Fitting a helical minibinder to a thioredoxin surface

Covering a patch of protein that is part greasy and part polar poses a chemical problem. Burying hydrocarbon is favorable, but every charge or backbone group buried with it gives up water and needs something in return. Our target, a thioredoxin from Bacteroidota, offered such a patch, made of helices and loops, and our binder was a helical protein of 69 residues. Every structure and binding effect here came from computation, and none was measured.

The target sequence was: MDWFQGSPQELEDAVSGSPISAFYISTENCNVCNSLRPKIVEFFSEKFPDVHLTIFRSELYPRWSAQNSIFTAPVLLIFADGKEAMRFGRSISFSELEEKLDRLQELMG

The starting binder was: SPVARETLRIIDRILEKIKQLPRKKALAVLRSIDQVLTDMKEHPEHLGEDLYQVELMERYVKILIEEAQ

The two are predicted to dock like this:
């Protein structure tokens, strides 16, 4: 999974680029972010391949980060139809995430 | 620093709800938070590893202040 390298506008466009869009936000020198990232990538690729996952460092997109209240890291942010639906910090439960994403897909389907 | 980390957790919780405040109140709260972060940086030796987080949070708070003015 490659780090997002587009423009700030392309990052904003990605919010509505799929019915459900996921963002995993990290910072520089964040050991927890680095440890959690492969688990996030595996989770979406295996269980929710239709959800587009974007991964970036908040320092490279400071206005987007501030506007979306990303003041710490890591954060997993889920948008549904361009609106924030879920937000998880460093203590993510993958069973809770799966349950909520299943429900969200049902509501949207 | 346990004290610094607790302060940053409190600030983060306030910032999560900032969009629910009227613009004038949000600006006043943001300026108060900016002052707290500035005060923390006056003694960076007390921050240690938390200094990066303080600087990052201050950067983003200043963006929000600029946009709310």
């Amino acid at each position: 999974m490659d780090w997002f390298q587009g423009s700030p506008q392309e990052l904003e466009d990605a919010v509505s680029g799929s019915p459900i869009s996921a963002f995993y936000i990290s910072t520089e020198n964040c050991n927890v972010c680095n440890s959690l990232r492969p688990k996030i990538v595996e989770f979406f690729s295996e269980k929710f391949p239709d959800v587009h996952l974007t991964i970036f460092r908040s320092e490279l997109y400071p206005r987007w980060s501030a506007q979306n209240s990303i003041f710490t890291a890591p954060v997993l942010l889920i948008f549904a139809d361009g609106k924030e639906a879920m937000r998880f910090g460093r203590s993510i439960s993958f069973s809770e995430l799966e349950e909520k994403l299943d429900r969200l897909q049902e509501l949207m389907g | 620093s346990p004290v610094a980390r607790e302060t940053l957790r409190i600030i983060d919780r306030i910032l999560e709800k900032i969009k629910q405040l009227p613009r004038k109140k949000a600006l006043a709260v943001l300026r108060s938070i900016d002052q707290v972060l500035t005060d923390m940086k006056e003694h960076p030796e007390h921050l240690g590893e938390d200094l990066y987080q303080v600087e990052l949070m201050e950067r983003y708070v200043k963006i929000l202040i600029e946009e709310a003015q």

In the starting model, the binder's third helix supplied most of the contacts, with help from the first. Its L15, Y60 and L64 gathered around target F71, while its E66 and E67 faced target R63. Each trial made a change to the running best, initially this starting design, and was compared with it.

We begin with Y52A, in the binder's third helix, where the tyrosine lay against target E59 and hydrogen bonded to it. This change lowered predicted affinity and was dropped. The variant could not be placed reliably on the target, so there were no new contacts to inspect. Alanine has neither the ring nor the hydroxyl, and either loss might have mattered.

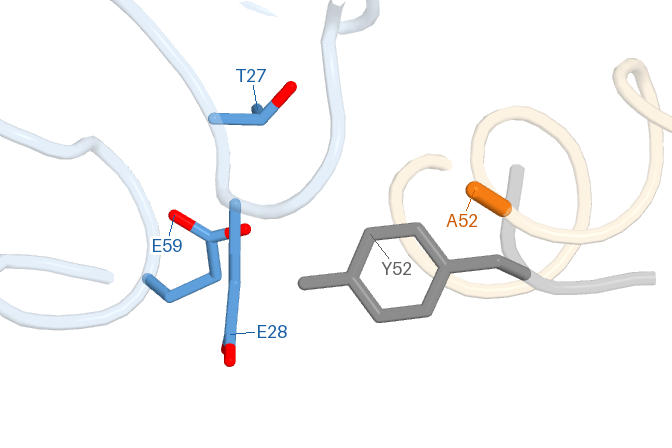
Y52A beside target T27, E28 and E59, with the old side chain gray, the new one orange and target residues blue, as in all the close-ups. Throughout, dashed lines are the polar contacts of just the one model drawn; the text counts only contacts that most of the models share.

Farther along that helix, E66A replaced a glutamate that formed a salt bridge with target R63. Carrying alanine, the binder was impaired in modelled binding, and the glutamate stayed. Again the binding geometry was uncertain. Plausibly, negative charge near that arginine was helping the starting design.

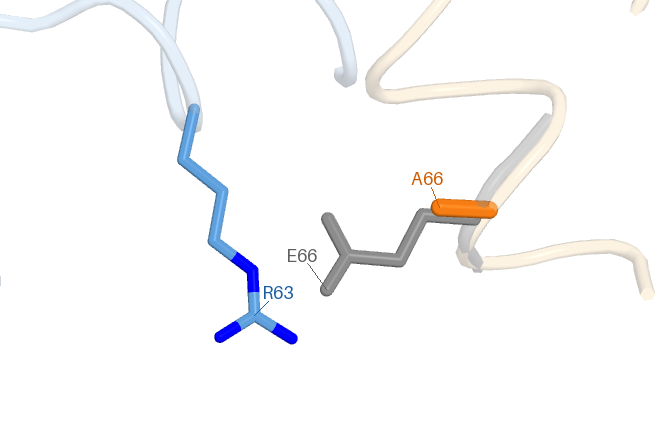
E66A with target R63.

K19P moved us to the binder's first helix, where the lysine donated a hydrogen bond to the backbone of target Q67. Against the running best, the prediction came out worse, and the change was discarded. No dependable complex emerged. Proline lacks the amide hydrogen that a helix uses, so the damage may have been to the binder's own shape.

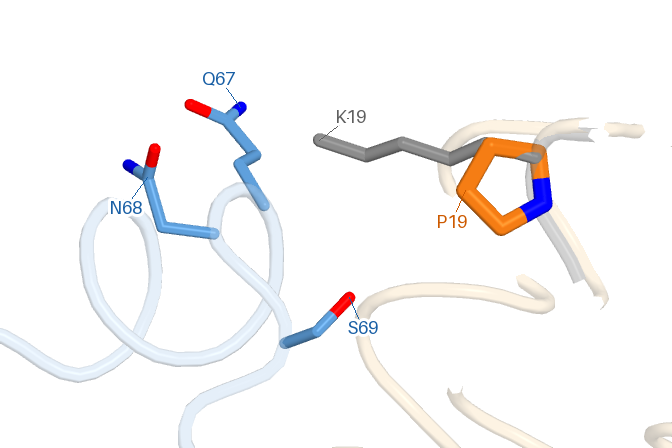
K19P near target Q67, N68 and S69.

Y52F returned to the tyrosine that touched target E59, this time removing only its hydroxyl. What did that do? It lowered predicted affinity sharply, and tyrosine was retained. This variant also lacked a trustworthy placement. Since both replacements lost the hydroxyl, that group probably mattered in the starting design, although nothing in the contacts explained why phenylalanine fared worse than alanine.

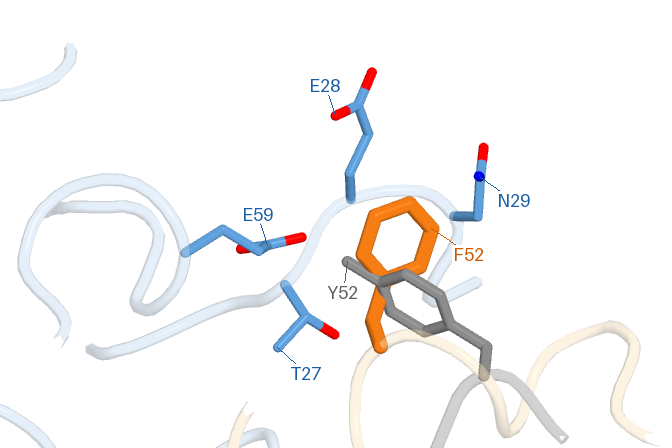
Y52F among target T27, E28, N29 and E59.

E67D shortened an acid near the end of the binder's third helix. The glutamate had formed a salt bridge with target R63, and had both touched and hydrogen bonded to target Q67. With aspartate, the binder was improved in predicted binding and became the running best. D67 kept the salt bridge but let go of Q67, and binder E66 lost its own bridge to R63. Perhaps the shorter acid met the arginine in a better geometry, though the contacts alone did not account for the gain.

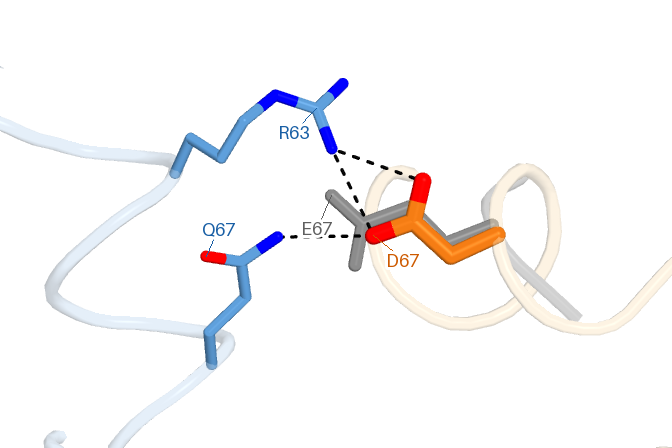
E67D with target R63 and Q67.

V61A trimmed a third-helix valine that had no persistent contact with the target. The computed comparison was unfavorable, so valine remained. Alanine made no lasting contact either, and binder K19 newly rested against target Q67. That hardly explained a loss, but the valine may have supported the binder's own packing.

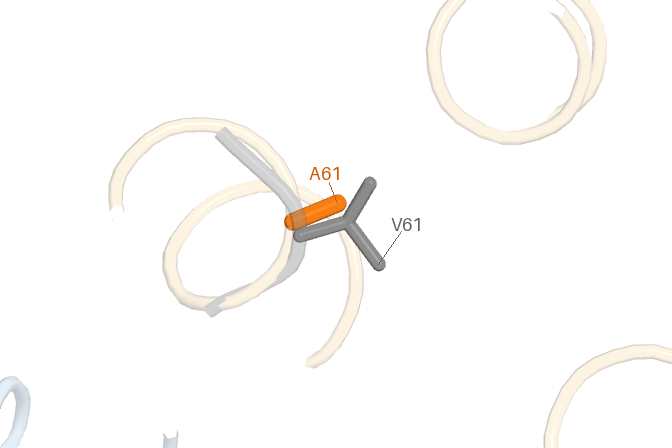
V61A, with no target residue close enough to draw.

P2R altered the start of the binder's first helix, where the proline was not engaged with the target. The change left predicted affinity about where it was and was not adopted. Arginine found no steady partner, which suggests that this position lay too far from the interface to matter much.

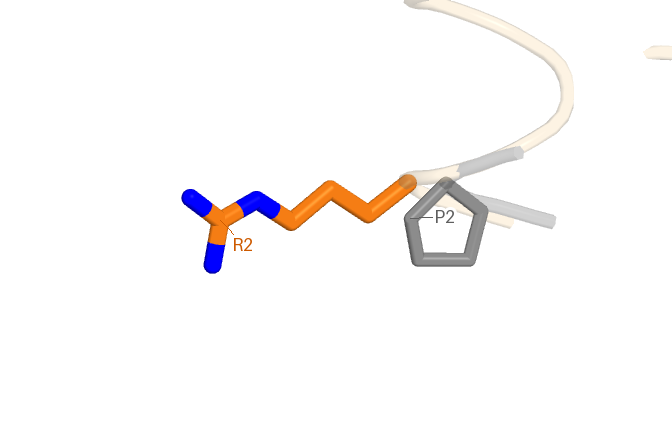
P2R, with no target residue within drawing range.

D67N exchanged the binder aspartate paired with target R63 for a neutral amide of similar size. The resulting binder was weaker in modelled binding, and D67 was kept. Asparagine still hydrogen bonded to R63, and binder E66 recovered its salt bridge, yet these did not make up the difference. The likely lesson is that the charge itself counted at position 67.

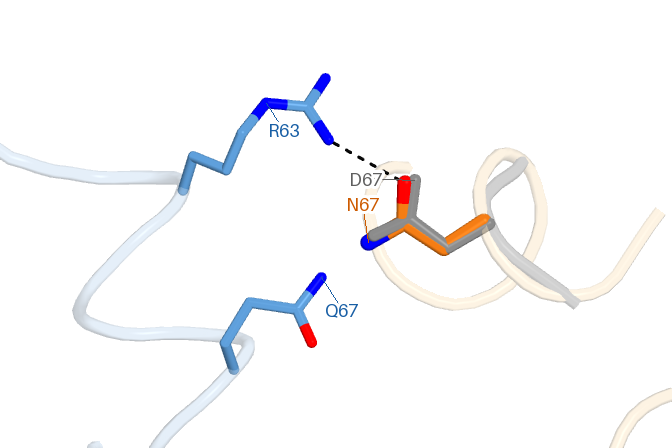
D67N with target R63 and Q67.

I63E put an acid into the binder's third helix, in place of an isoleucine nestled against target P62, R63 and A66. Relative to the running best, it was predicted to be far worse and was rejected. Its position on the target could not be settled. A nearby arginine might seem to invite an acid, but the isoleucine also covered a proline and an alanine, whose hydrocarbon would offer a carboxylate little in exchange for its water.

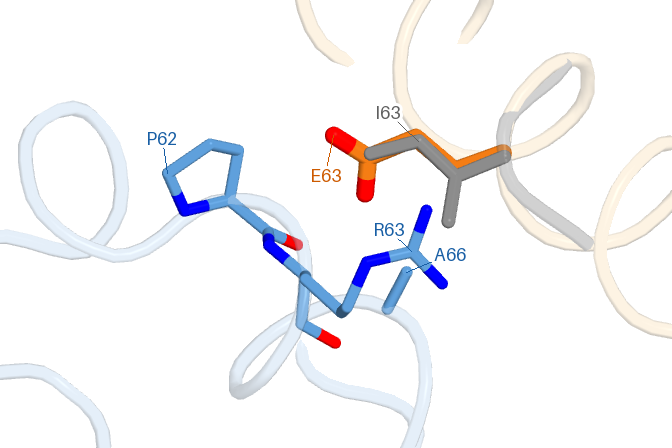
I63E, with the variant laid onto the earlier design's pose, beside target P62, R63 and A66.

E16Q neutralized a first-helix glutamate that only grazed target S69 and R87. This change raised predicted affinity greatly, and it joined D67 in the running best. The glutamine hydrogen bonded to the backbone of S69, while binder Y60 lost its contact with target S65. A neutral side chain is cheaper to take out of water than a carboxylate, and that may have let it settle against the loop.

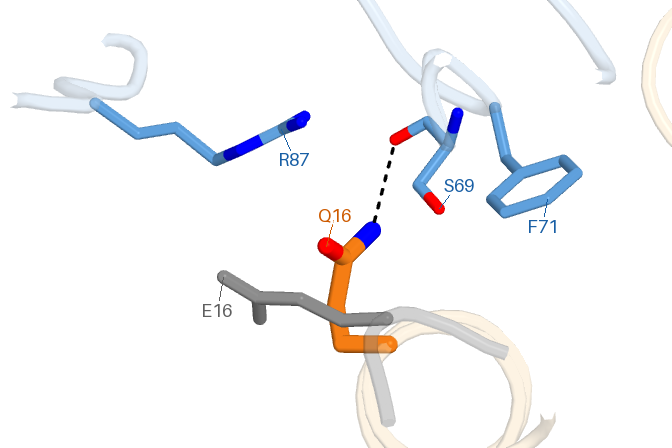
E16Q near target S69, F71 and R87.

E66D shortened a binder glutamate that by then only brushed target R63. With this change, the binder was essentially unchanged in computed binding, so E66 stayed. Aspartate had no stable target contact. Elsewhere, binder Y60 regained target S65, and binder Q53 lost a hydrogen bond to the backbone of target F71. With D67 engaging the arginine, the length of this neighboring acid apparently mattered little.

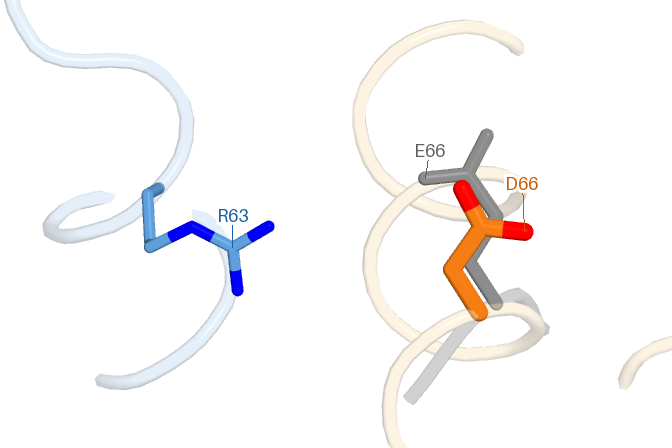
E66D with target R63.

L64W enlarged a third-helix leucine that sat against target A66 and F71. Its prediction fell far below that of the running best, and the leucine was retained. No convincing bound arrangement was found. The simplest inference is that tryptophan's double ring was too large for the space.

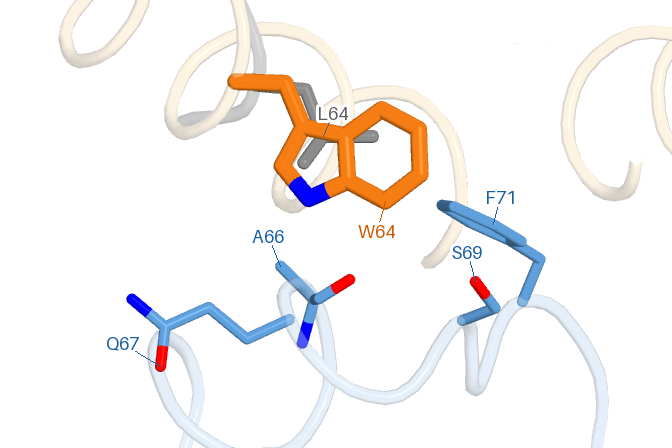
L64W among target A66, Q67, S69 and F71.

L15Y changed the first-helix leucine that also leaned on target F71. It cut predicted affinity severely and was not carried forward. The tyrosine touched target S69 and F71 and hydrogen bonded to the backbone of target A66, while binder Y60 reached target S65 and binder V61 reached F71. However, binder Y52 lost target E28, binder L56 lost target T27, and binder L64 lost F71. The larger ring seems to have made its own contacts at the cost of displacing the third helix.

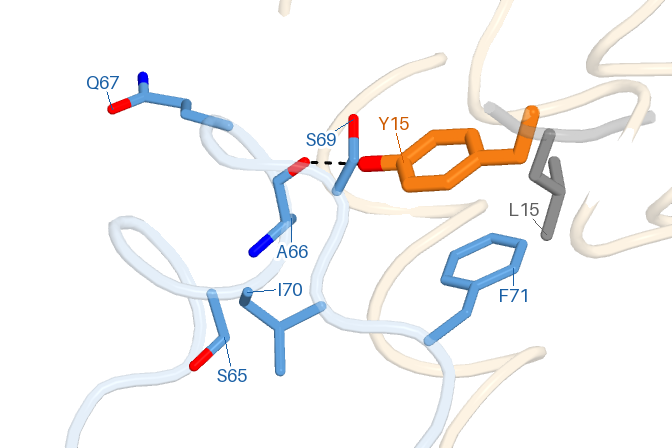
L15Y beside target S65, A66, Q67, S69, I70 and F71.

Y60S replaced a well-connected tyrosine in the middle of the binder's third helix. It touched target S58, P62, A66 and F71, and hydrogen bonded to the S58 side chain and the backbones of S58 and E59. Carrying serine, the binder was improved in predicted binding and became the running best, with Q16 and D67 retained.

The serine still touched A66 and F71, and it hydrogen bonded to the backbone of target I70. Binder D12 and Q16 came against F71, and D12 traded packing on target T72 for a hydrogen bond to it. Binder Y52 lost its hydrogen bond to E59, and binder Q53 lost its bond to the F71 backbone. Removing the ring probably let the helices reseat around the target loop. A residue with many contacts can still stand in the way of a better fit.

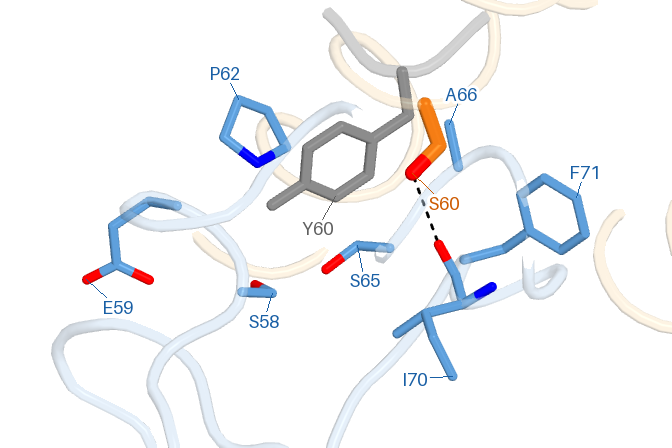
Y60S among target S58, E59, P62, S65, A66, I70 and F71.

Q16M replaced the binder glutamine that now touched target F71 as well as hydrogen bonding to the S69 backbone. The two designs were predicted to be roughly equivalent, and glutamine stayed. Methionine lay against target S69, F71 and R87 without that hydrogen bond. Packing may have compensated, and the earlier gain here may have owed much to simply removing the charge.

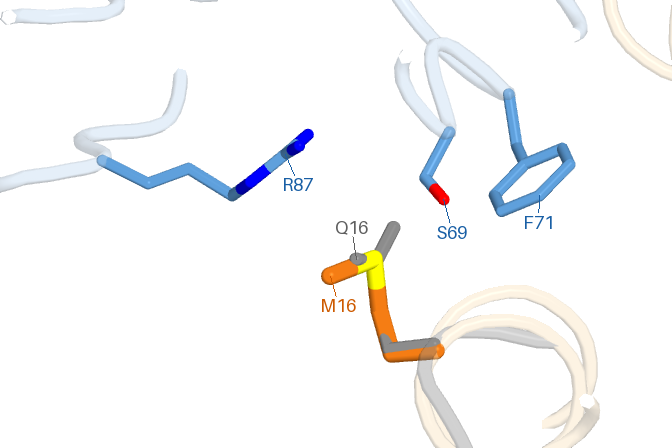
Q16M near target S69, F71 and R87.

K19N shortened the binder lysine that reached the backbone of target Q67. It had little effect on predicted affinity and was not taken up. Asparagine held no lasting contact with the target, so the lysine's hydrogen bond appeared dispensable in this design. That supports the idea that proline had hurt by disturbing the helix.

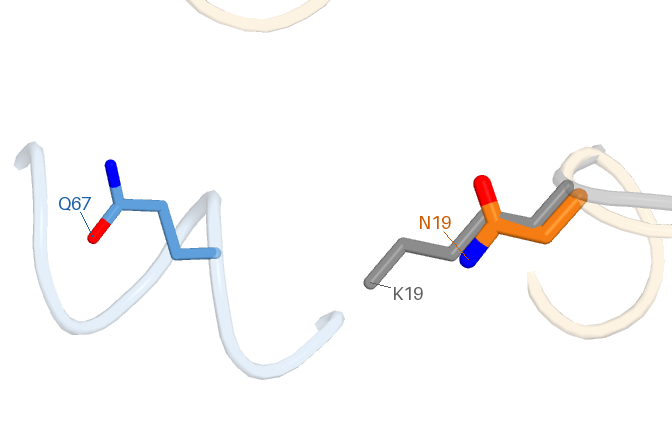
K19N with target Q67.

Q53M changed a third-helix glutamine that by then rested on target A73 and hydrogen bonded to its backbone. With methionine, the binder was impaired in computed binding, and Q53 was kept. Methionine touched target T72 instead. Binder D12 lost its F71 contact and exchanged its T72 hydrogen bond for packing, while binder E49 lost target N31 and binder Y52 gained target T27. The amide had probably helped hold this end of the interface in register.

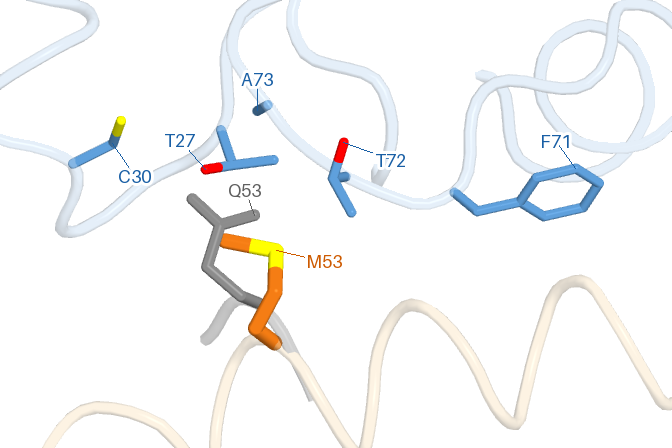
Q53M among target T27, C30, F71, T72 and A73.

Q53R put a positive charge in place of that same glutamine on target A73. Set against the running best, it was far worse in the prediction, and glutamine again remained. The arginine lost the A73 contacts and came close to target R90. Binder R59 gained target P62, but binder D12 again lost its F71 contact and T72 hydrogen bond, and E49 lost N31. Both replacements gave up the backbone bond, and repulsion between arginines plausibly added to the penalty here.

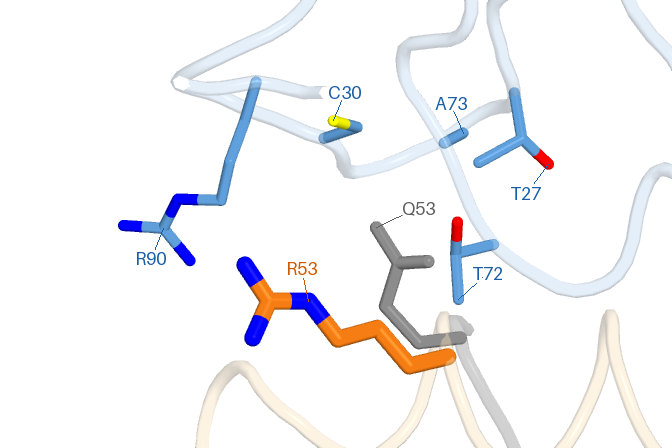
Q53R among target T27, C30, T72, A73 and R90.

The best design overall therefore carried E16Q/Y60S/E67D. It had a confidently modelled interface and was predicted to bind far better than the starting design.

Its sequence was: SPVARETLRIIDRILQKIKQLPRKKALAVLRSIDQVLTDMKEHPEHLGEDLYQVELMERSVKILIEDAQ

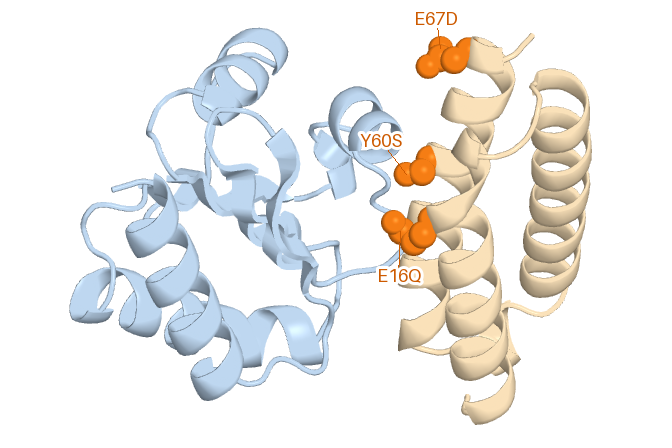
The whole final complex, with the target pale blue, the binder pale orange and the side chains that differ from the start as orange spheres.

So what did this target want? The predictions favored a close, mostly aliphatic fit around target F71 and A66, with leucines at binder positions 15 and 64, isoleucine at 63 and a small serine at 60. Binder L56 and M57 also packed on F71 in the final model, though neither was varied. Along the target loop, they favored a neutral residue at binder position 16, either glutamine or methionine, and glutamine at 53 to meet the A73 backbone. Target R63 was best served by aspartate at binder position 67. Tyrosine was preferred at 52 in the starting design, and it ended up against target E28 and N29, hydrogen bonded to the latter.

The predictions disfavored large aromatics at binder positions 15 and 64, an acid at 63, arginine at 53 near target R90, proline at 19, and alanine at 61 or, in the starting design, at 66. Above all, they favored side chains that left the helices room to settle against the F71 loop, with polar groups placed to meet its backbone.